User: The target, a betaproteobacterial acyl-CoA thioester hydrolase, has this sequence: MTTAADAPFLFRVCYSDTDAAGVVYHARYLEMFERSRAEWLYQRNLSPSLLVRDYNLLLPVRELTMSFHKPGRLDDVLAIDQLIEHRSRTQIKVRQTAKRTHPEDPNIEPELIATVVIHIVGVDATTLKPKALPDWLFPLEPTGQ

The starting binder is: GEEEYTVTVKVYELFLELAAEAREKDGDDDSDLLAVVAEASVKFREKVLEAVEAEYYEKYEKQ

The two are predicted to dock like this:
């Protein structure tokens, strides 16, 4: 499970990510967020294919809400974080943020660029019906923290 | 402020449609479940990206 204490996924904005004005395409944030979630699995020796093969489990996005706070720009280094805000038997709610960082100048505070809230449902790969998420995959956090 | 924009996309039924289509193509053989799922997942991801972009342009860029 990814927490705020985990090292963030870093993404350097390049020309291919921006429009003619040098502003990051909105769909690029969705790709950055997706890659960060996939990396979370890989770091735990999991993968989408392993979950299907060994657990008959798919983790499709059911719904997402994307918020754009400030434009990302060419040459930015964006730090992507994620937090599981809620877990039920078959679903999780994940919040991810992208923040502009300034690794060359630590006196500049990171700036919030984009946020996504994603609802993911566990689905049986054979029946395509919702199924319980294994407890070990997204463990519930204590409420008293 | 005024540059903050929010887009919501509901995509569960789209996923189910694509997964069912991919499984139906495989027809009488369940040995390639991973390949069926991979194909459906690629198409799903592409459609989600398209939906987010379309919703944003429809709501905000036309202003």
């Amino acid at each position: 499970m990814t927490t705020a204490a985990d090292a963030p996924f870093l993404f350097r904005v390049c020309y291919s990510d921006t429009d003619a004005a040098g502003v990051v395409y909105h769909a690029r944030y969705l790709e950055m967020f997706e890659r960060s979630r996939a990396e979370w699995l890989y770091q735990r020796n999991l993968s989408p294919s392993l979950l299907v093969r060994d657990y008959n489990l798919l983790l499709p996005v059911r719904e997402l809400t994307m918020s754009f706070h400030k434009p990302g720009r060419l040459d930015d280094v964006l730090a992507i974080d994620q937090l599981i805000e809620h877990r039920s038997r078959t679903q999780i709610k994940v919040r991810q943020t992208a923040k502009r960082t300034h690794p060359e100048d630590p006196n500049i505070e990171p700036e919030l660029i984009a946020t996504v809230v994603i609802h993911i449902v566990g689905v049986d790969a054979t029946t395509l019906k919702p199924k319980a998420l294994p407890d070990w995959l997204f463990p519930l956090e204590p409420t008293g923290q | 402020g005024e540059e903050e924009y929010t887009v919501t996309v509901k995509v569960y039924e789209l996923f189910l449609e694509l997964a069912a289509e991919a499984r139906e193509k495989d027809g009488d053989d369940d040995s390639d479940l991973l390949a069926v799922v991979a194909e459906a997942s690629v198409k799903f991801r592409e459609k989600v990206l398209e939906a987010v972009e379309a919703e944003y342009y429809e709501k905000y860029e036309k202003q």

Where do they meet?

Reply: The binder's strand pairs with the target's strand from Arg62 to Phe68. Its first helix lies against the target's Leu58, Pro60 and Leu128, and its second reaches the target's helices around Leu30 and Val52. All structures and changes in binding here are predictions, not measurements. Each design adds mutations to the incumbent, the best binder so far.

User: What about isoleucine in place of Tyr12, arginine in place of Leu49 and tryptophan in place of Tyr56?

Reply: Tyr12 lies on the target's Arg62, Val121 and Val123, Leu49 on its Ala27 and Leu30, and Tyr56 on its His26. The design scores below the starting binder. With no reliable pose, the cause stays open.

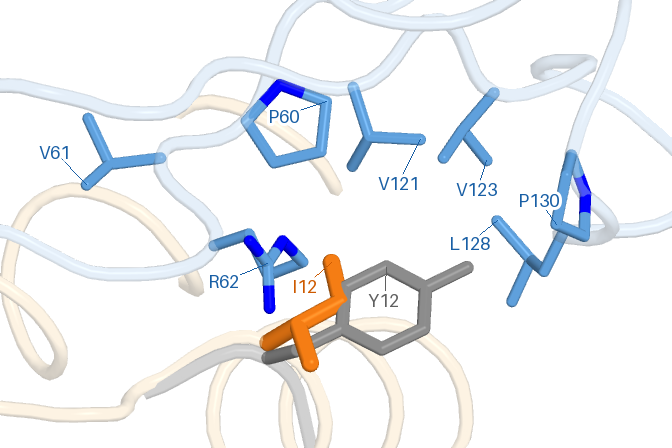
Isoleucine (orange) in place of Tyr12 (gray), with the target's Arg62, Val121 and Val123 in blue. Throughout, dashed lines are the polar contacts of just the one model drawn; the text goes by what most predictions agree on, which may be fewer bonds.

User: Asparagine in place of Glu4, methionine in place of both Tyr5 and Val9, and alanine in place of Phe15?

Reply: In order, these touch the target's His69, Phe68, Leu64, and Leu58 with Pro60. This scores far below the incumbent and cannot be placed confidently. Removing two aromatic rings may cost too much packing.

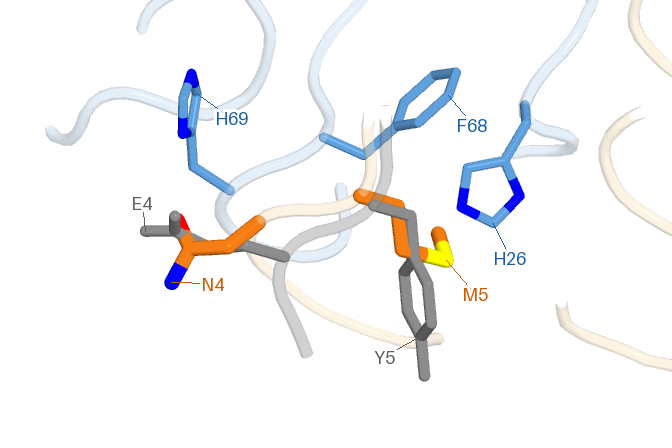
Methionine in place of Tyr5 and asparagine in place of Glu4, near the target's Phe68 and His69.

User: Phenylalanine in place of Glu4, glutamate in place of Tyr12, tryptophan in place of Leu34 and threonine in place of Tyr56?

Reply: Leu34 rests on the target's Ser49 and Val52, and the others sit as described. The result is below the incumbent, its pose uncertain. A charge beside the target's Val121 and Val123 is one possible cost.

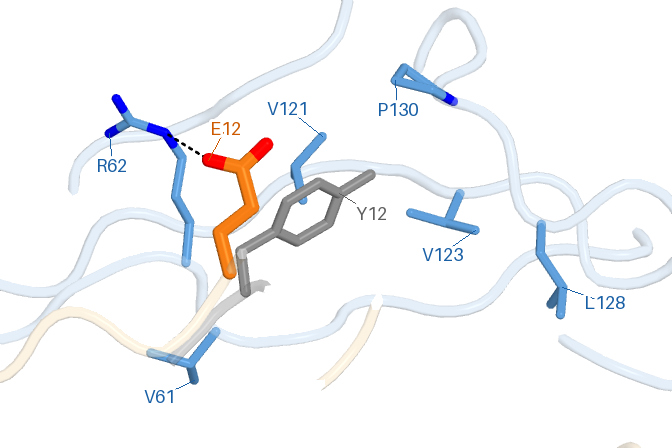
Glutamate in place of Tyr12, near the target's Arg62, Val121 and Val123.

User: Leucine in place of Thr6, and glutamine in place of both Arg23 and Tyr56?

Reply: Thr6 hydrogen-bonds to the target's Ser67 and Arg23 to its Thr126 backbone, while Tyr56 meets its His26. The score falls far below the incumbent's. No dependable pose shows which change matters.

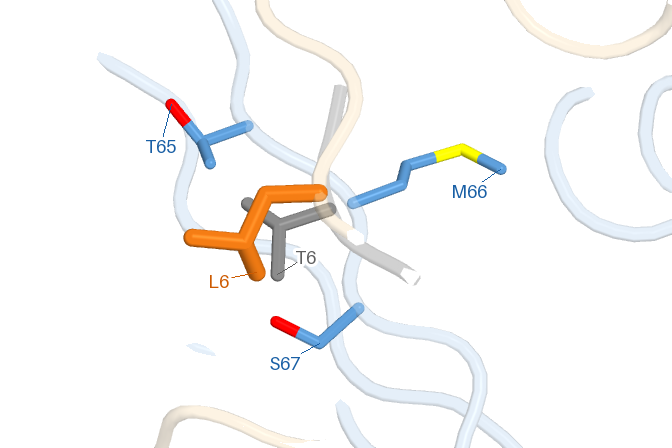
Leucine in place of Thr6, beside the target's Thr65 and Ser67.

User: Serine in place of Val9, arginine in place of Lys10, tyrosine in place of Leu16 and leucine in place of Tyr56?

Reply: Val9 and Lys10 contact the target's Leu64 and Glu63, Leu16 grazes its Leu128, and Tyr56 meets its His26. This scores below the incumbent, again without a trustworthy pose. Serine may be too small and polar for the target's Leu64.

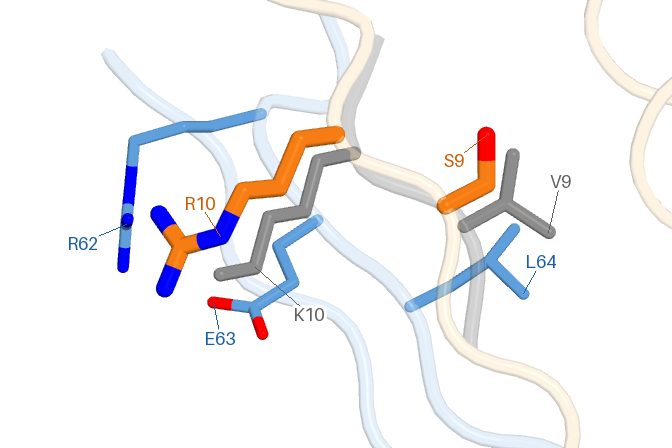
Serine in place of Val9 and arginine in place of Lys10, by the target's Glu63 and Leu64.

User: Glutamate in place of Thr6 and leucine in place of Val9?

Reply: Thr6 bonds to the target's Ser67, and Val9 both pairs with and leans on its Leu64. The design scores above the incumbent and replaces it. Glu6 lies against the target's Thr65, Leu9 keeps valine's contacts, and the binder's Glu53 gains a hydrogen bond to the target's His26 backbone. Leucine may fill the space better, though the mutations aren't tested separately.

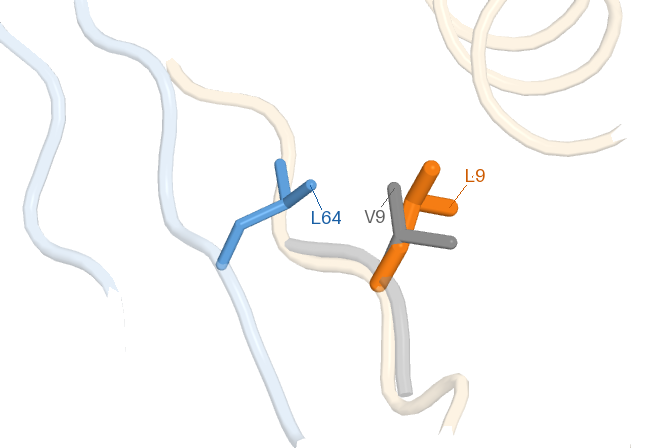
Leucine in place of Val9, against the target's Leu64.

User: Phenylalanine in place of Tyr5, leucine in place of Tyr12 and asparagine in place of Asp30?

Reply: Tyr5 and Tyr12 form backbone hydrogen bonds with the target's Phe68 and Arg62, while Asp30 has no lasting contact. It scores about level, so the incumbent stays. Both bonds survive, Phe5 meets the target's His26 and Phe68, and Leu12 trades its Val123 for Pro60. Neither tyrosine hydroxyl appears essential.

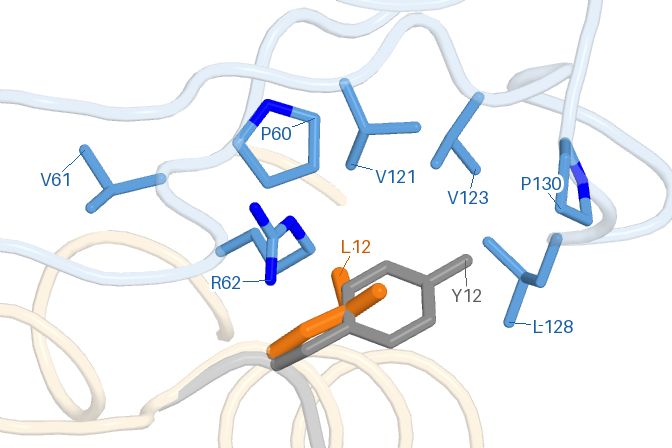
Leucine in place of Tyr12, among the target's Pro60, Arg62 and Val121.

User: Leucine in place of Glu4 and alanine in place of Glu53?

Reply: Glu4 only brushes the target's Phe68 and His69, whereas Glu53 touches its Tyr25 and hydrogen-bonds to its His26 and Ala27 backbone. This lands far below the incumbent, with no firm pose. Alanine's side chain cannot make those bonds, the likelier cause.

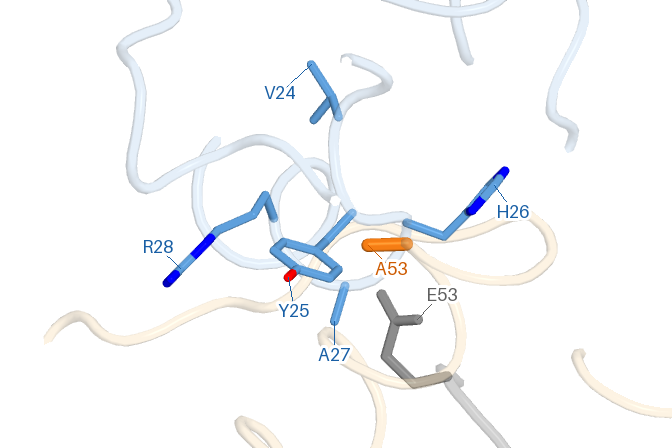
Alanine in place of Glu53, laid onto the earlier design's pose, by the target's Tyr25, His26 and Ala27.

User: Tyrosine in place of Glu4, isoleucine in place of Leu16, and phenylalanine in place of both Leu33 and Glu53?

Reply: Glu4 and Leu16 make glancing contacts, Leu33 touches the target's Val52 and Ala125, and Glu53 holds the backbone just described. The design scores below the incumbent. The first three positions keep or gain packing, but Phe53 retains only the target's Tyr25, again suggesting that glutamate's hydrogen bonds matter.

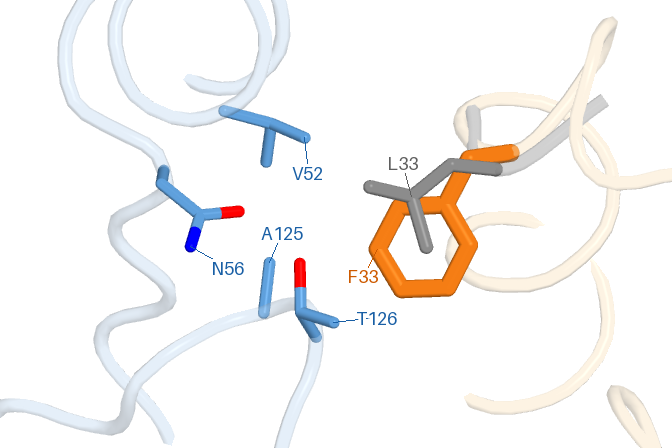
Phenylalanine in place of Leu33, near the target's Val52 and Ala125.

User: Tyrosine in place of Glu3, leucine in place of Tyr12 and arginine in place of Tyr56?

Reply: Glu3 skims the target's Phe68 and His69, Tyr12 covers its Val121 and Val123, and Tyr56 its His26. The score comes in below the incumbent's. Tyr3 reaches the target's Pro71, Leu12 sits as before, and Arg56 adds a salt bridge to the target's Asp19. These contacts don't explain the drop.

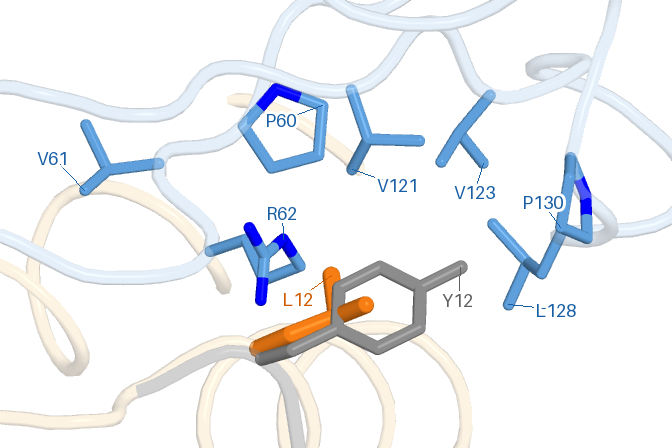
Leucine in place of Tyr12, with the target's Pro60, Arg62 and Val121.

User: Tyrosine in place of Glu3, tryptophan in place of Tyr5, methionine in place of Ala19 and isoleucine in place of Val52?

Reply: Glu3 is peripheral, Tyr5 pairs with the target's Phe68, Ala19 touches its Leu128, and the binder's Val52 meets its His26 and Leu30. Scoring above the incumbent, this design takes over. Trp5 packs against the target's Phe68 and His26 and hydrogen-bonds to the latter, Tyr3 reaches its Pro71, and Met19 and Ile52 keep their partners. Larger side chains plausibly bury more surface, but none earns sole credit.

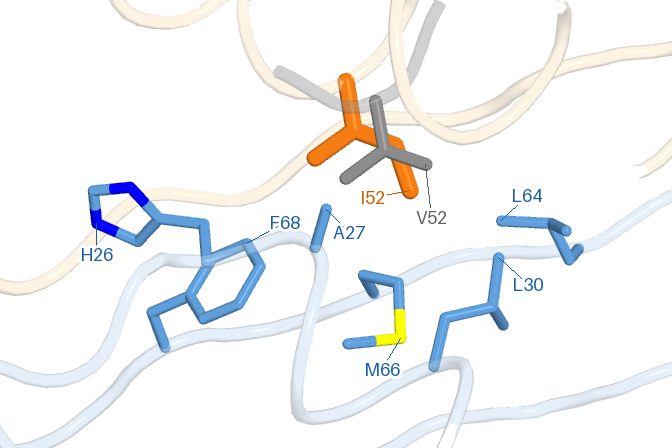
Isoleucine in place of the binder's Val52, by the target's His26 and Leu30.

User: Asparagine in place of Leu9 and isoleucine in place of Leu16?

Reply: Leu9 sits on the target's Leu64, and Leu16 hardly reaches its Leu128. This scores far below the incumbent. Ile16 remains marginal and Asn9 keeps the backbone pairing, so the probable cost is a polar amide against a greasy side chain.

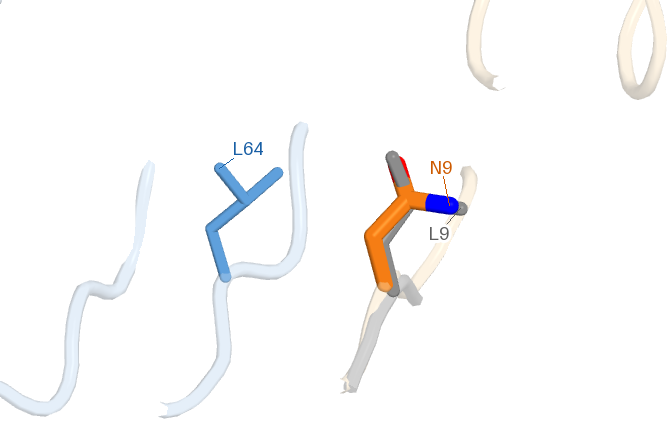
Asparagine in place of Leu9, against the target's Leu64.

User: Isoleucine in place of Leu16, tryptophan in place of Phe44 and lysine in place of Leu49?

Reply: Leu16 and Phe44 just graze the target's Leu128 and Val61, while Leu49 contacts its Ala27, Leu30 and Glu31. The design scores above the incumbent and succeeds it. Trp44 now rests on the target's Val61, and Lys49 forms a salt bridge with its Glu31, despite the like charge of its Arg28 nearby. Either could help. Ile16 changes little, strengthening the case against asparagine in the previous design.

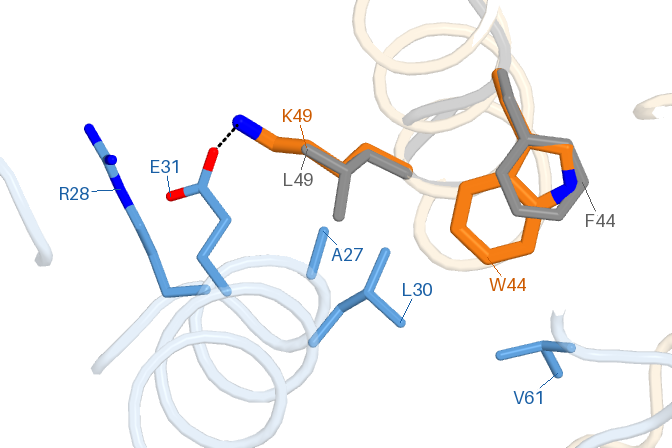
Lysine in place of Leu49 and tryptophan in place of Phe44, with the target's Arg28, Glu31 and Val61.

User: Glycine in place of Leu9, tyrosine in place of Phe15, alanine in place of Val37 and histidine in place of Val48?

Reply: Leu9 covers the target's Leu64, Phe15 and Val37 its Leu58, and Val48 its Leu30. The outcome is far below the incumbent, with no convincing pose. Each mutation shrinks a nonpolar side chain or adds polarity, which probably suits these leucines poorly.

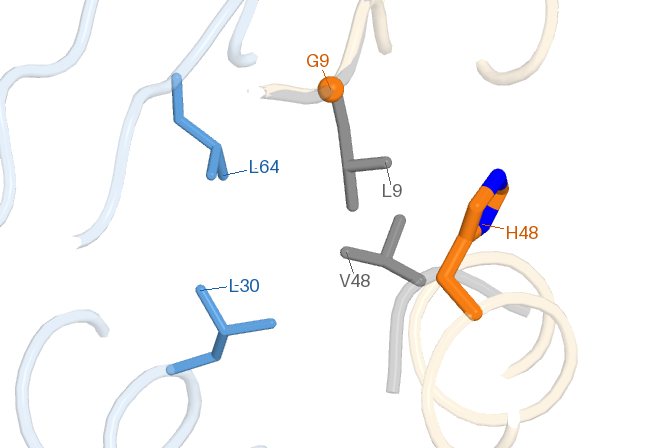
Glycine in place of Leu9 and histidine in place of Val48, near the target's Leu64 and Leu30.

User: Aspartate in place of Glu2, asparagine in place of Tyr3, leucine in place of Ile16 and glutamate in place of Leu33?

Reply: Glu2 and Ile16 scarcely touch the target, Tyr3 now lies on its Ser67 and His69, and Leu33 on its Val52 and Ala125. The score is about unchanged, and the incumbent remains. Asp2 and Asn3 make no stable contact, and Glu33 only skims the target's Ala125, so these positions seem to contribute little.

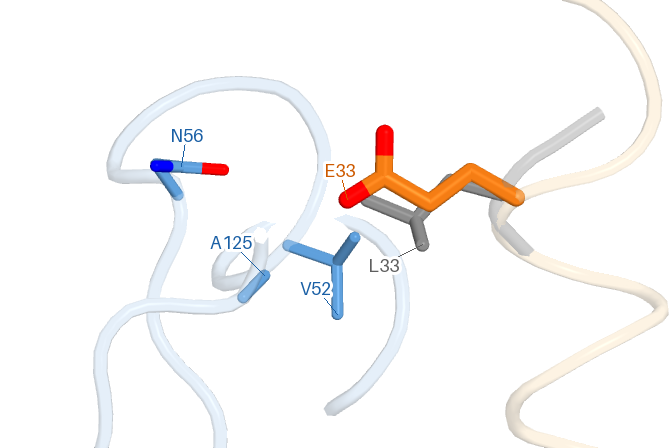
Glutamate in place of Leu33, near the target's Val52 and Ala125.

User: Asparagine in place of Glu2, phenylalanine in place of Leu33, leucine in place of Arg45 and tyrosine in place of Val48?

Reply: Glu2 and Leu33 sit as before, Arg45 forms a salt bridge with the target's Glu34, and Val48 touches its Leu30. This one scores far below the incumbent. Phe33 keeps its partners, but Leu45 gives up the bridge, Tyr48 finds no lasting contact, and the binder's Phe15 leaves the target's Leu58. Positions 45 and 48 are the likeliest causes.

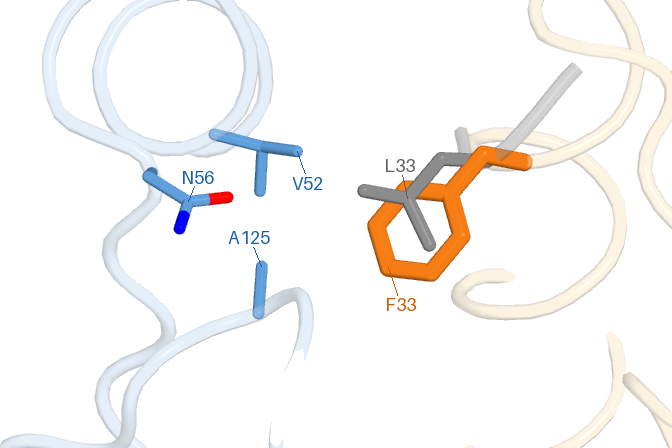
Phenylalanine in place of Leu33, beside the target's Val52 and Ala125.

User: Aspartate in place of Tyr3, alanine in place of Glu6, phenylalanine in place of Leu33 and glutamine in place of Leu34?

Reply: Tyr3 and Glu6 contact the target's Ser67, Glu6 through a hydrogen bond, while both leucines touch its Val52. The design roughly ties with the incumbent, which stays. Ala6 loses its bond, Gln34 gains one to the target's Ser49 backbone, and Phe33 keeps its Ala125. These positions look tolerant, though gains and losses could cancel.

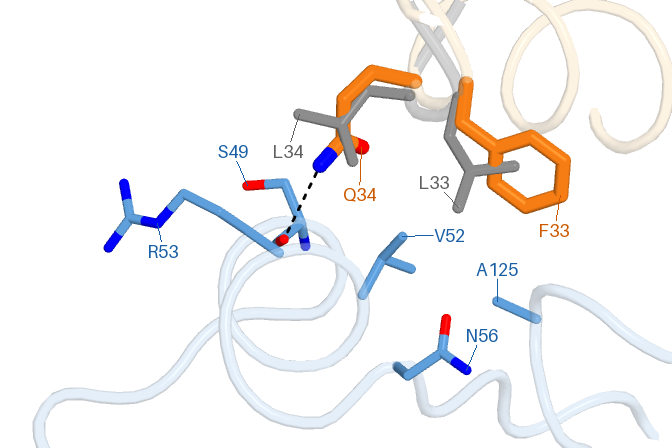
Glutamine in place of Leu34 and phenylalanine in place of Leu33, by the target's Ser49, Val52 and Ala125.

User: Leucine in place of Tyr12 and glycine in place of Val42?

Reply: Tyr12 spans the target's Pro60, Arg62, Val121 and Val123, and Val42 has no regular partner. It scores about the same and isn't carried forward. Leu12 loses only the target's Val123 and keeps the backbone bond, so a ring seems optional here.

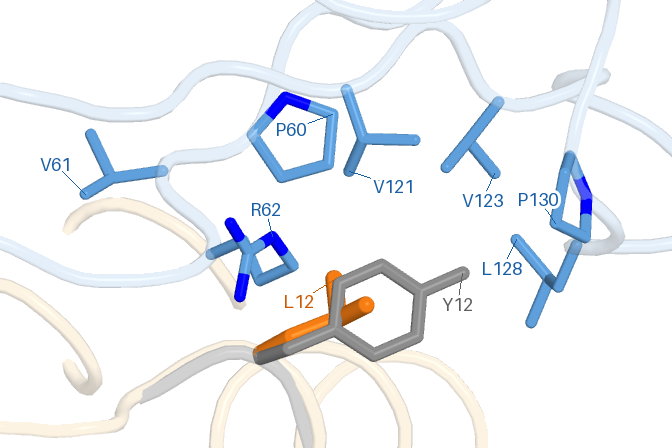
Leucine in place of Tyr12, near the target's Pro60, Arg62, Val121 and Val123.

User: Aspartate in place of Glu4, phenylalanine in place of Leu9, glutamate in place of Leu33 and tryptophan in place of Arg45?

Reply: Glu4 now pairs with the target's Phe68 backbone, Leu9 meets its Leu64, Leu33 its Val52 and Ala125, and Arg45 bridges to its Glu34. The design scores below the incumbent. Asp4 and Glu33 loosen, Phe9 keeps its contacts, and Trp45 lies on the target's Leu30 and Glu34 without the bridge. That lost charge pair, or crowding by Phe9, may be responsible.

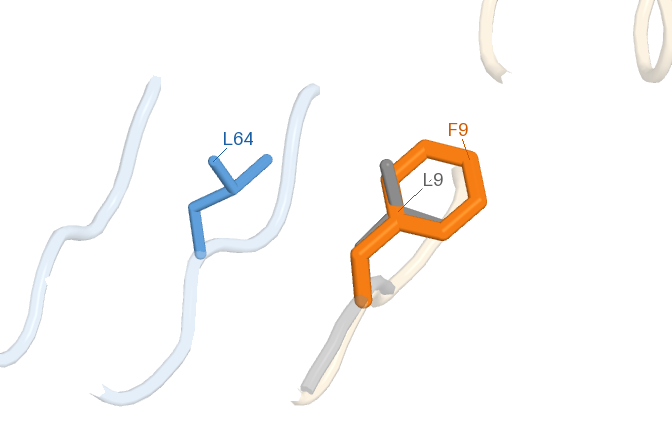
Phenylalanine in place of Leu9, against the target's Leu64.

User: Which design is best overall?

Reply: The incumbent that introduces Ile16, Trp44 and Lys49, and also carries Tyr3, Trp5, Glu6, Leu9, Met19 and Ile52. It scores far above the start, with a confidently predicted interface.

Its sequence is: GEYEWEVTLKVYELFIELMAEAREKDGDDDSDLLAVVAEASVKWREKVKEAIEAEYYEKYEKQ

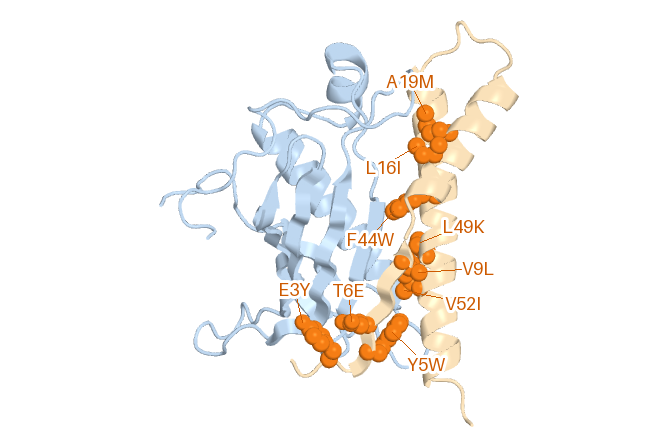
The final complex, with the target pale blue, the binder pale orange and side chains that differ from the start as orange spheres.

User: What does this target want from a binder?

Reply: The predictions favor a strand paired along the target's Arg62 to Phe68, with leucine at binder position 9 against its Leu64 and an aromatic at 5, tryptophan in the best design, by its His26 and Phe68. Tyrosine or leucine suits position 12. The favored nonpolar packing includes the binder's Phe15, Met19, Trp44, Val48 and Ile52, facing the target's Leu58, Leu128, Val61 and Leu30.

They also favor the binder's Glu53 bonded to the target's His26 and Ala27 backbone, and its Arg45 and Lys49 opposite the target's Glu34 and Glu31, although an early design with arginine at 49 scores below its incumbent. Binder positions 2, 3, 6, 16, 33 and 34 appear more forgiving.

The changes to avoid are tiny or polar residues at 9, bulky rings at 48, and loss of Arg45 or Glu53. Every design replacing Tyr56 also scores below its incumbent. Since mutations always come in groups, each preference is an inference.